User: The target is Protein FAM136A from Ectocarpus, possibly just one domain of it.

Target sequence: MTEQDQQALQKGFQGLGDNIDRFYARPLQKAAYLCMSKCNDNSKMSSEAVAACMKRCEGPLQEINKVVQEEVGGLQNRMQRCAMDCAADAKDLIPAGAKEGDAVVERAMAQNIKCTSGCAKKHLALLPNIEAKIKAVAEMVAKSS

Starting minibinder: MKKMILLNLIRILKAFAKNGSGSEKDRKAYEALEALDEAVDVEGMSEEDGEKALDAILERYNS

Computed backbone of the complex, before any changes:
């Protein structure tokens, strides 16, 4: 994987995180605070009932956070597996007794860099799909509140 | 796995842990991988010992 690939991954994940925070998490957090405010409007409710009411207000935000962790974690696990497979394939090209600088070792290194670059590009291309799934869940839970 | 391939893999996995959710698990994985990078690159750890250490890190922090 090249330095350019690493920078593209970092930028892509930072952009996804910024979008999730700005467009999905903050609106749901705001809705949760407004919901909690309403829980405290009724002076006839017991303190136990108010606490239970406010806990229910956090449900939509908790649901979106769970989906974010599942989707991002799943993508990261797939990228790890891809990179590990690349390393195994490159190692298999190197005969036992091969030395640093041998042509076969240089070809194995070049293959590994190309393979891991493909891993980075493939998984970076999936970020819009993951954001679309998160957006759909955020819209669904916002309608349910 | 040759030492240069191992170092490339360690550095890729460090980048993944750094760009993760920010969980304690991701932080601990990043710190362990950074220590392994230094041990292999600078402190003379063999490729075989480095591979065993990497497998142990991944087993501990991937569930």

Expert: All structures and outcomes here are computed predictions, with no lab measurement behind them.

User: Would Ile5Asp be worth keeping for binding purposes?

Expert: No, predicted binding declines. The swap puts a negative charge in place of a hydrophobic side chain in the binder's first helix. Neither the starting design nor the variant is placed reliably on the target, so contacts cannot explain the decline.

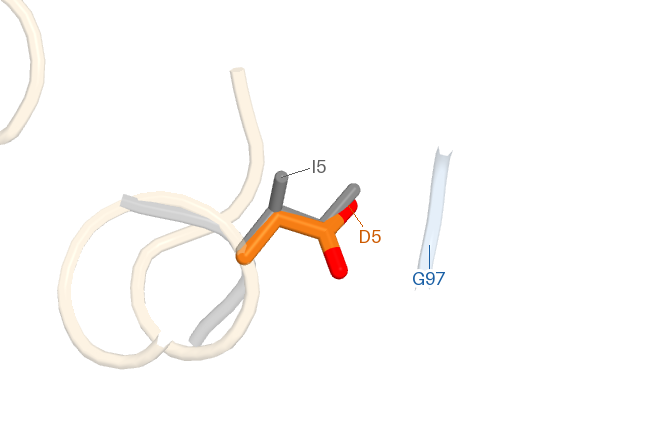
Ile5Asp near target Gly97, with the old binder laid onto the new pose, the old side chain gray, the new one orange and target residues blue. Throughout, dashed lines are the polar contacts of just the one model drawn; the description keeps to bonds found in a majority of the models.

User: Compared with the starting design, does Leu13Asn improve binding?

Expert: No, predicted binding is on a par. The variant does adopt a pose, in which the new amide on the first helix hydrogen-bonds to target Gln80. That brings no clear gain, and the start remains the working design.

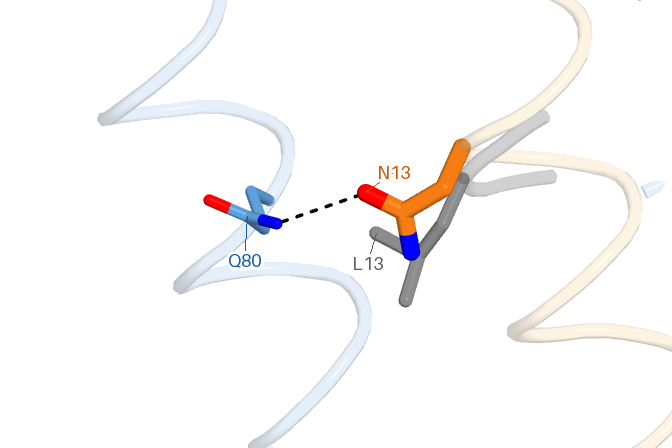
Leu13Asn with target Gln80.

User: How do you rate Ile12Trp together with Leu13His?

Expert: Harmful, according to the prediction. Two aliphatic side chains in the first helix become rings, and the binder's placement stays uncertain. There are no dependable contacts to interpret, and neither swap can be blamed alone.

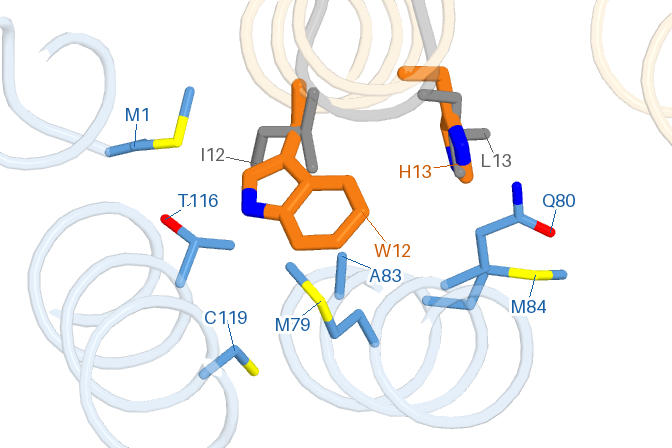
Ile12Trp and Leu13His with target Met1, Met79, Gln80 and Thr116.

User: Would Gly20Ala be a step backward?

Expert: No, in the prediction it is more like standing still. A pose emerges with the added methyl group, in the loop after the first helix, resting against target Gln76. That small contact appears to add little, and the swap is not kept.

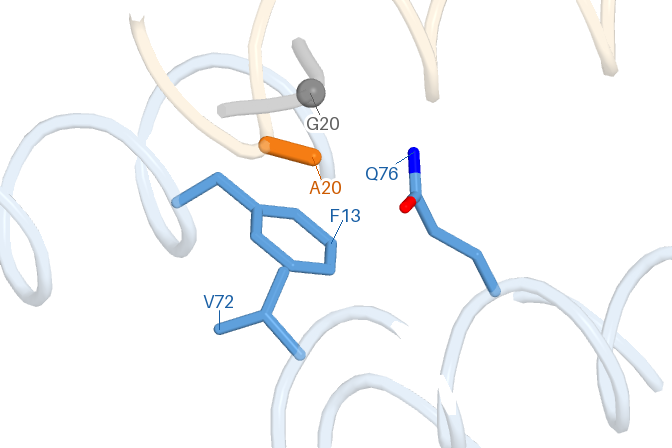
Gly20Ala with target Phe13, Val72 and Gln76.

User: Is Leu58Phe worth adopting?

Expert: Not especially; expected binding barely changes. This position in the third helix stays hydrophobic but becomes aromatic. With either side chain, the binder finds no well-defined place on the target.

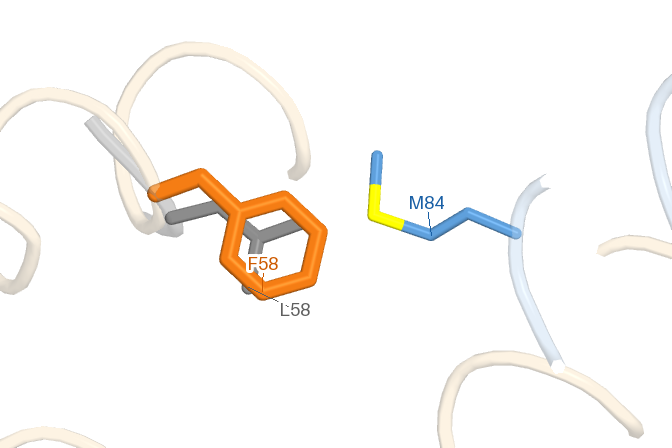
Leu58Phe with target Met84.

User: Does combining Ile5Val and Phe16Arg improve on the working design?

Expert: No, computed binding declines. The first helix loses a little bulk at position 5 and gains a positive charge at 16. The pose is unreliable before and after, so contacts offer no explanation.

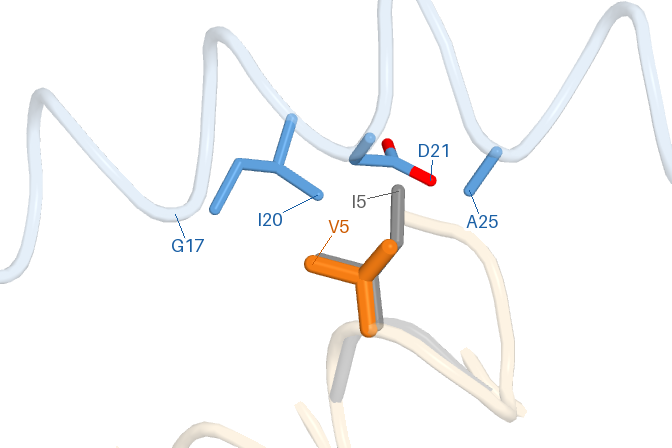
Ile5Val from the double swap, with the old binder laid onto the new pose near target Gly17, Ile20, Asp21 and Ala25.

User: How would you rate Phe16Arg alone?

Expert: Most likely neutral for predicted binding. The binder now takes up a pose, with Arg16 lying against target Gln76 and Gln80 and hydrogen-bonding to Asn77 and Gln80. Those amides suit arginine's hydrogen-bond donors, but there is no net gain and it is not kept. The comparison suggests Ile5Val contributes to the previous decline, at least alongside arginine.

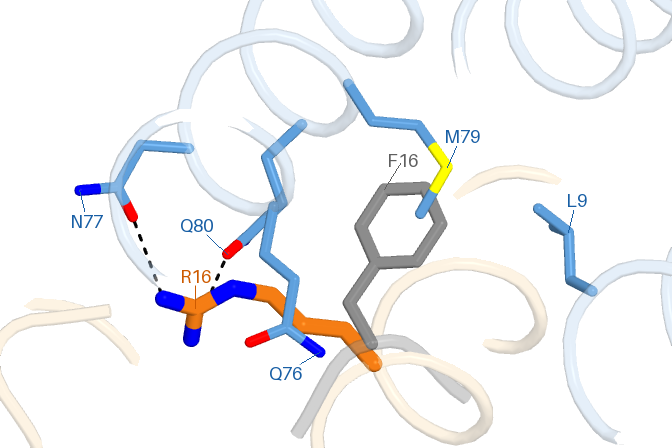
Phe16Arg with target Gln76, Asn77, Met79 and Gln80.

User: Would Leu9Ala with Ile12Leu set the binder back?

Expert: No, predicted binding stays about level. In the pose that appears, binder Leu12 nestles against target Met1, Met79, Ala83 and Thr116, a largely nonpolar patch, while binder Ala9 makes no consistent contact. A gain at one position could mask a loss at the other, but these swaps are not tested separately. The working design is still the start.

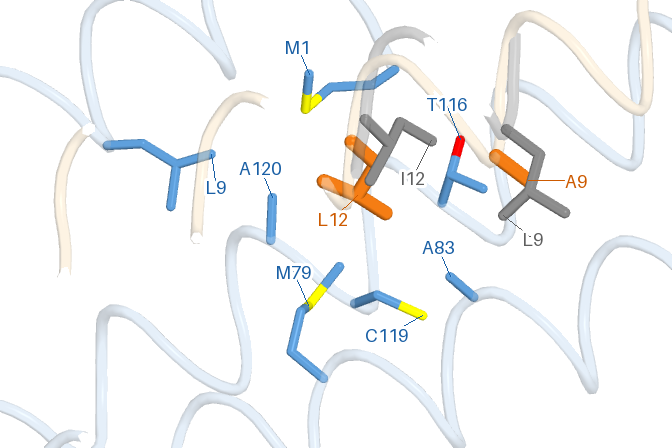
Leu9Ala and Ile12Leu with target Met1, Met79, Ala83 and Thr116.

User: If Asn8His were adopted, would it be worth keeping?

Expert: Yes, predicted binding improves. The previously unsettled binder gains a defined pose, with His8 on the first helix hydrogen-bonding to the backbone of target Met1. Histidine reaches farther than asparagine and offers a flat ring, which may help it anchor the helix. This variant becomes the working design.

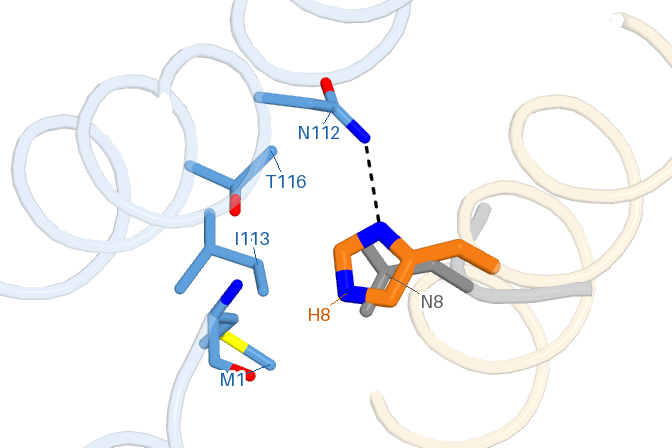
Asn8His with target Met1, Asn112, Ile113 and Thr116.

User: With His8 in place, does Phe16Arg improve binding?

Expert: No, predicted binding falls sharply. In the working design, binder Phe16 sits against target Met1, Met79 and Gln80, and its backbone hydrogen-bonds to Gln76. With arginine, the binder can no longer be placed with confidence. A charge is probably a poor substitute beside those methionines. The same swap may have looked neutral earlier because the start had no settled interface to lose.

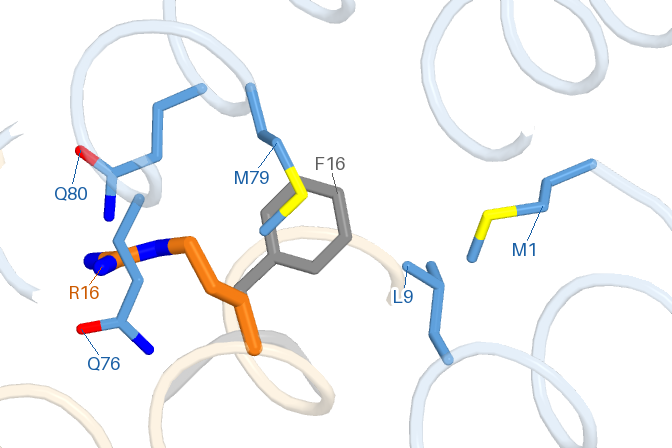
Phe16Arg laid onto the earlier design's pose, with target Met1, Gln76, Met79 and Gln80.

User: How do you rate Met4Glu?

Expert: Beneficial, by the prediction. Binder Met4, early in the first helix, touches target Glu100, and its replacement puts a like charge near that residue. This would normally be unfavorable, so the local chemistry does not explain the gain.

Elsewhere, binder Met1 gains contact with target Ala87, binder Lys2 hydrogen-bonds to the backbone of target Ala98, and binder His8 meets target Ile113. A slight reseating of the helix may outweigh the repulsion. Glu4 joins His8 in the working design.

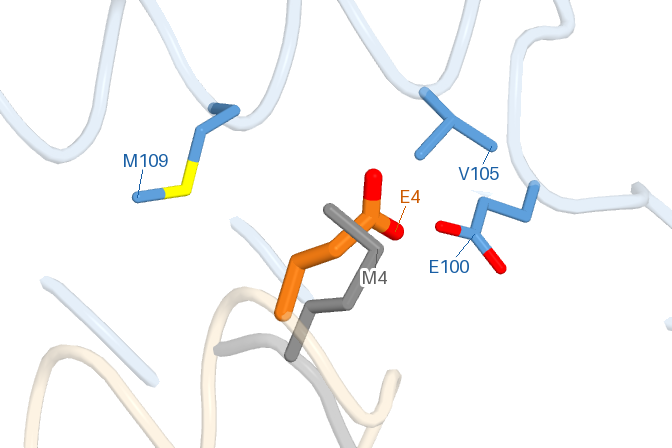
Met4Glu with target Glu100, Val105 and Met109.

User: Would Phe16Trp be a step backward?

Expert: Yes, modelled binding worsens greatly. Binder Phe16 now rests on target Met79 and Gln80, whereas the tryptophan variant has no trustworthy pose. The larger double ring plausibly does not fit there, so being hydrophobic seems insufficient. The swap is dropped.

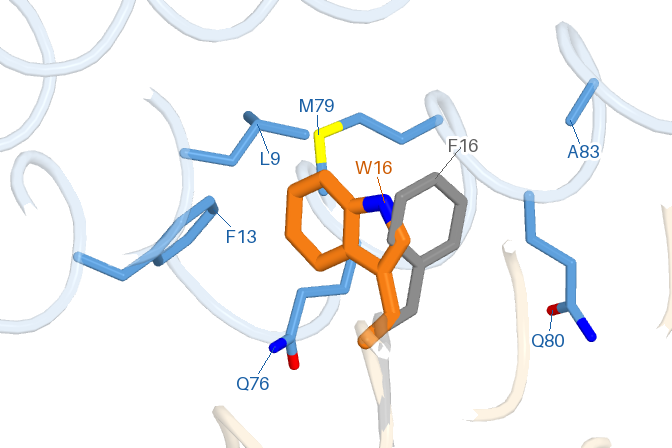
Phe16Trp laid onto the earlier design's pose, with target Gln76, Met79, Gln80 and Ala83.

User: Would going back with His8Asn be worthwhile?

Expert: No, predicted binding drops steeply. Binder His8 hydrogen-bonds to target Asn112 and the backbone of target Met1, while its ring lies against Met109, Ile113 and Thr116. Asparagine only grazes target Met1, Asn112 and Thr116, and a new contact between binder Ile5 and target Met109 does not compensate. Swaps in both directions now favor histidine, probably because it combines hydrogen bonding with a broad packing surface. His8 stays.

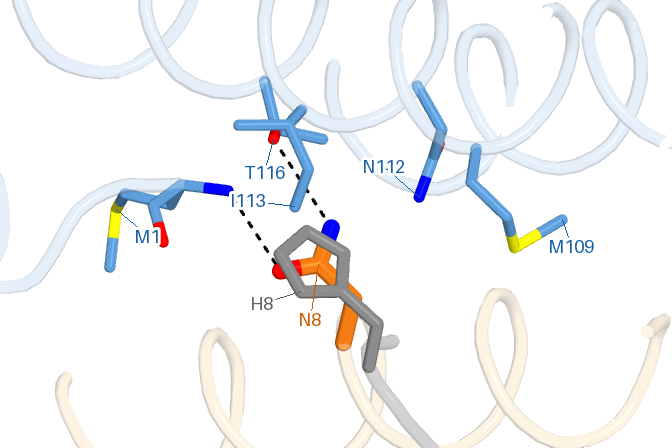
His8Asn with target Met1, Met109, Asn112, Ile113 and Thr116.

User: Compared with the working design, does Phe16Ile bind better?

Expert: Yes, binding is predicted to improve. Isoleucine keeps phenylalanine's contacts with target Met79 and Gln80, adds one with Gln76, and regains the backbone hydrogen bond to Gln76. Binder Asp26, in the second helix, also gains a hydrogen bond to that glutamine. The compact, branched side chain may let the binder sit closer while keeping Met79 covered. Ile16 is carried forward.

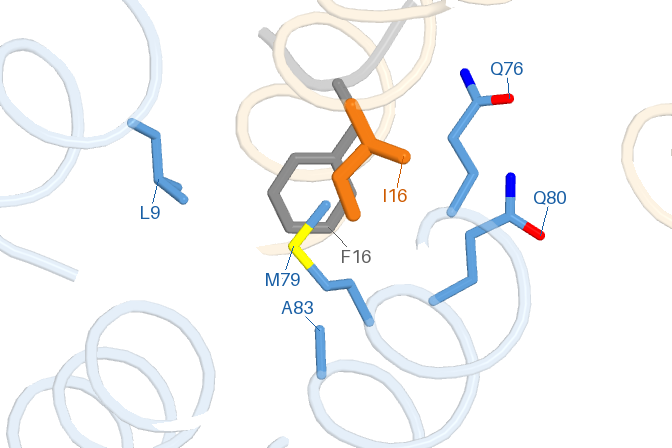
Phe16Ile with target Gln76, Met79, Gln80 and Ala83.

User: What is your rating for Ile12Val plus Ala15Val?

Expert: Most likely beneficial, on the computed result. Both lie in the first helix. Binder Val12 keeps isoleucine's contacts with target Met1 and Thr116, and Val15 reaches target Gln6, where alanine had no lasting contact.

Binder Ile5 also picks up target Ile94, and binder Asn19 picks up target Leu9. Binder His8 gains packing against target Asn112 but loses it against target Met1. The helix may be settling across a wider surface, though neither swap can claim the credit alone. Both enter the working design.

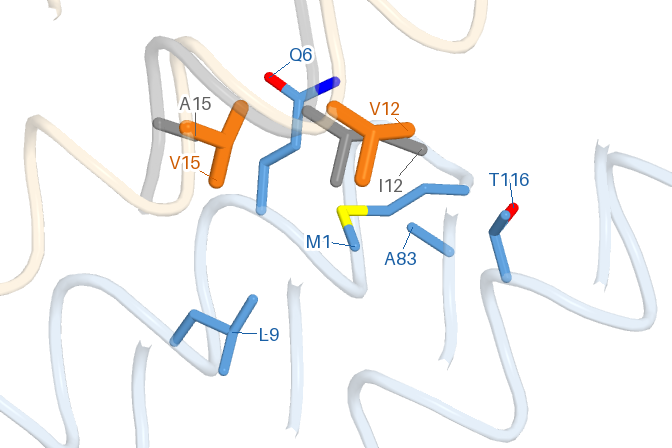
Ile12Val and Ala15Val with target Met1, Gln6, Ala83 and Thr116.

User: Would Ile16Leu be a step backward?

Expert: Yes, predicted binding worsens. Leucine still touches target Met79 and Gln80, but loses both the packing and the backbone hydrogen bond with Gln76.

The start of the binder shifts too. Its Met1 trades target Ala87 for Ala98 and Val105, while its Lys2 gains target Lys91 but loses Ile94 and the hydrogen bond to Ala98. Leucine and isoleucine are the same size, so the position of the branch probably matters. Ile16 stays.

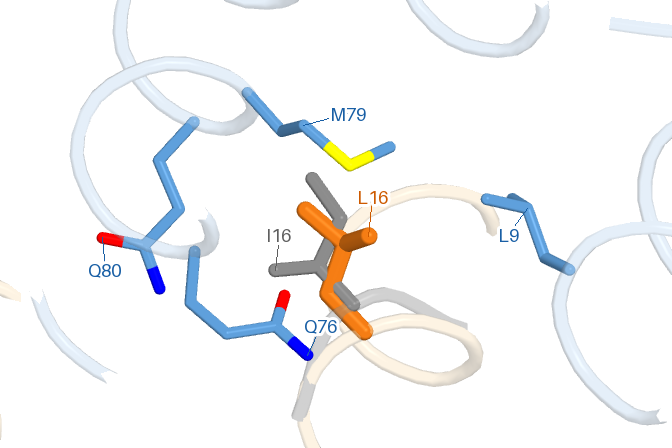
Ile16Leu with target Leu9, Gln76, Met79 and Gln80.

User: Which design comes out best overall?

Expert: The one carrying Met4Glu, Asn8His, Ile12Val, Ala15Val and Phe16Ile. It is predicted to bind far better than the start, with a confidently modelled interface.

Final sequence: MKKEILLHLIRVLKVIAKNGSGSEKDRKAYEALEALDEAVDVEGMSEEDGEKALDAILERYNS

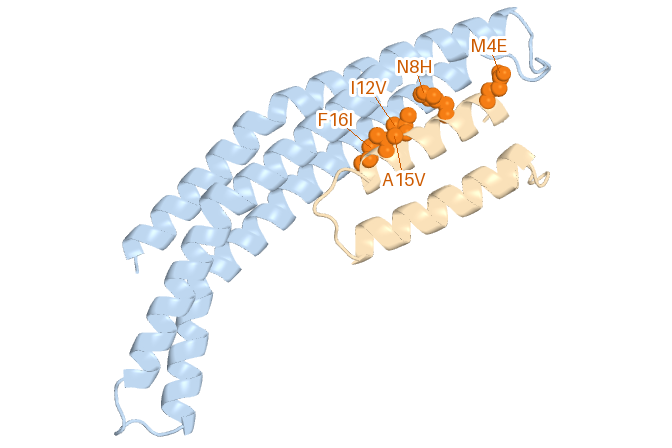
The whole final complex, with the target pale blue, the binder pale orange and side chains that differ from the start as orange spheres.

User: What does this target want from a binder?

Expert: The predictions favor a mostly nonpolar helix face, secured by hydrogen bonds, against the target's helices. The best-supported choices are histidine at binder position 8, bonding to target Met1 and Asn112 while covering Met109, Ile113 and Thr116, and isoleucine at 16, against target Gln76, Met79 and Gln80.

Valines at 12 and 15 are favored as a pair, meeting target Met1, Thr116 and Gln6. Glutamate is preferred to methionine at 4 and ends up against target Met109, though its benefit may be indirect.

Other contacts are less directly tested. Binder Ile5 covers target Ala87, Ala90, Lys91, Ile94 and Met109, while binder Leu9 and Leu58 meet target Met84, which suggests keeping all three hydrophobic. Binder Lys2 hydrogen-bonds to the backbone of target Ala98, binder Asp26 and Tyr61 to target Gln76, and binder Asn62 to target Gln80.

The predictions argue against aspartate at 5 and the pairing of Trp12 with His13, although both are judged without a reliable pose. Once the interface is established, they disfavor leucine at 16 and, most strongly, asparagine at 8 and arginine or tryptophan at 16.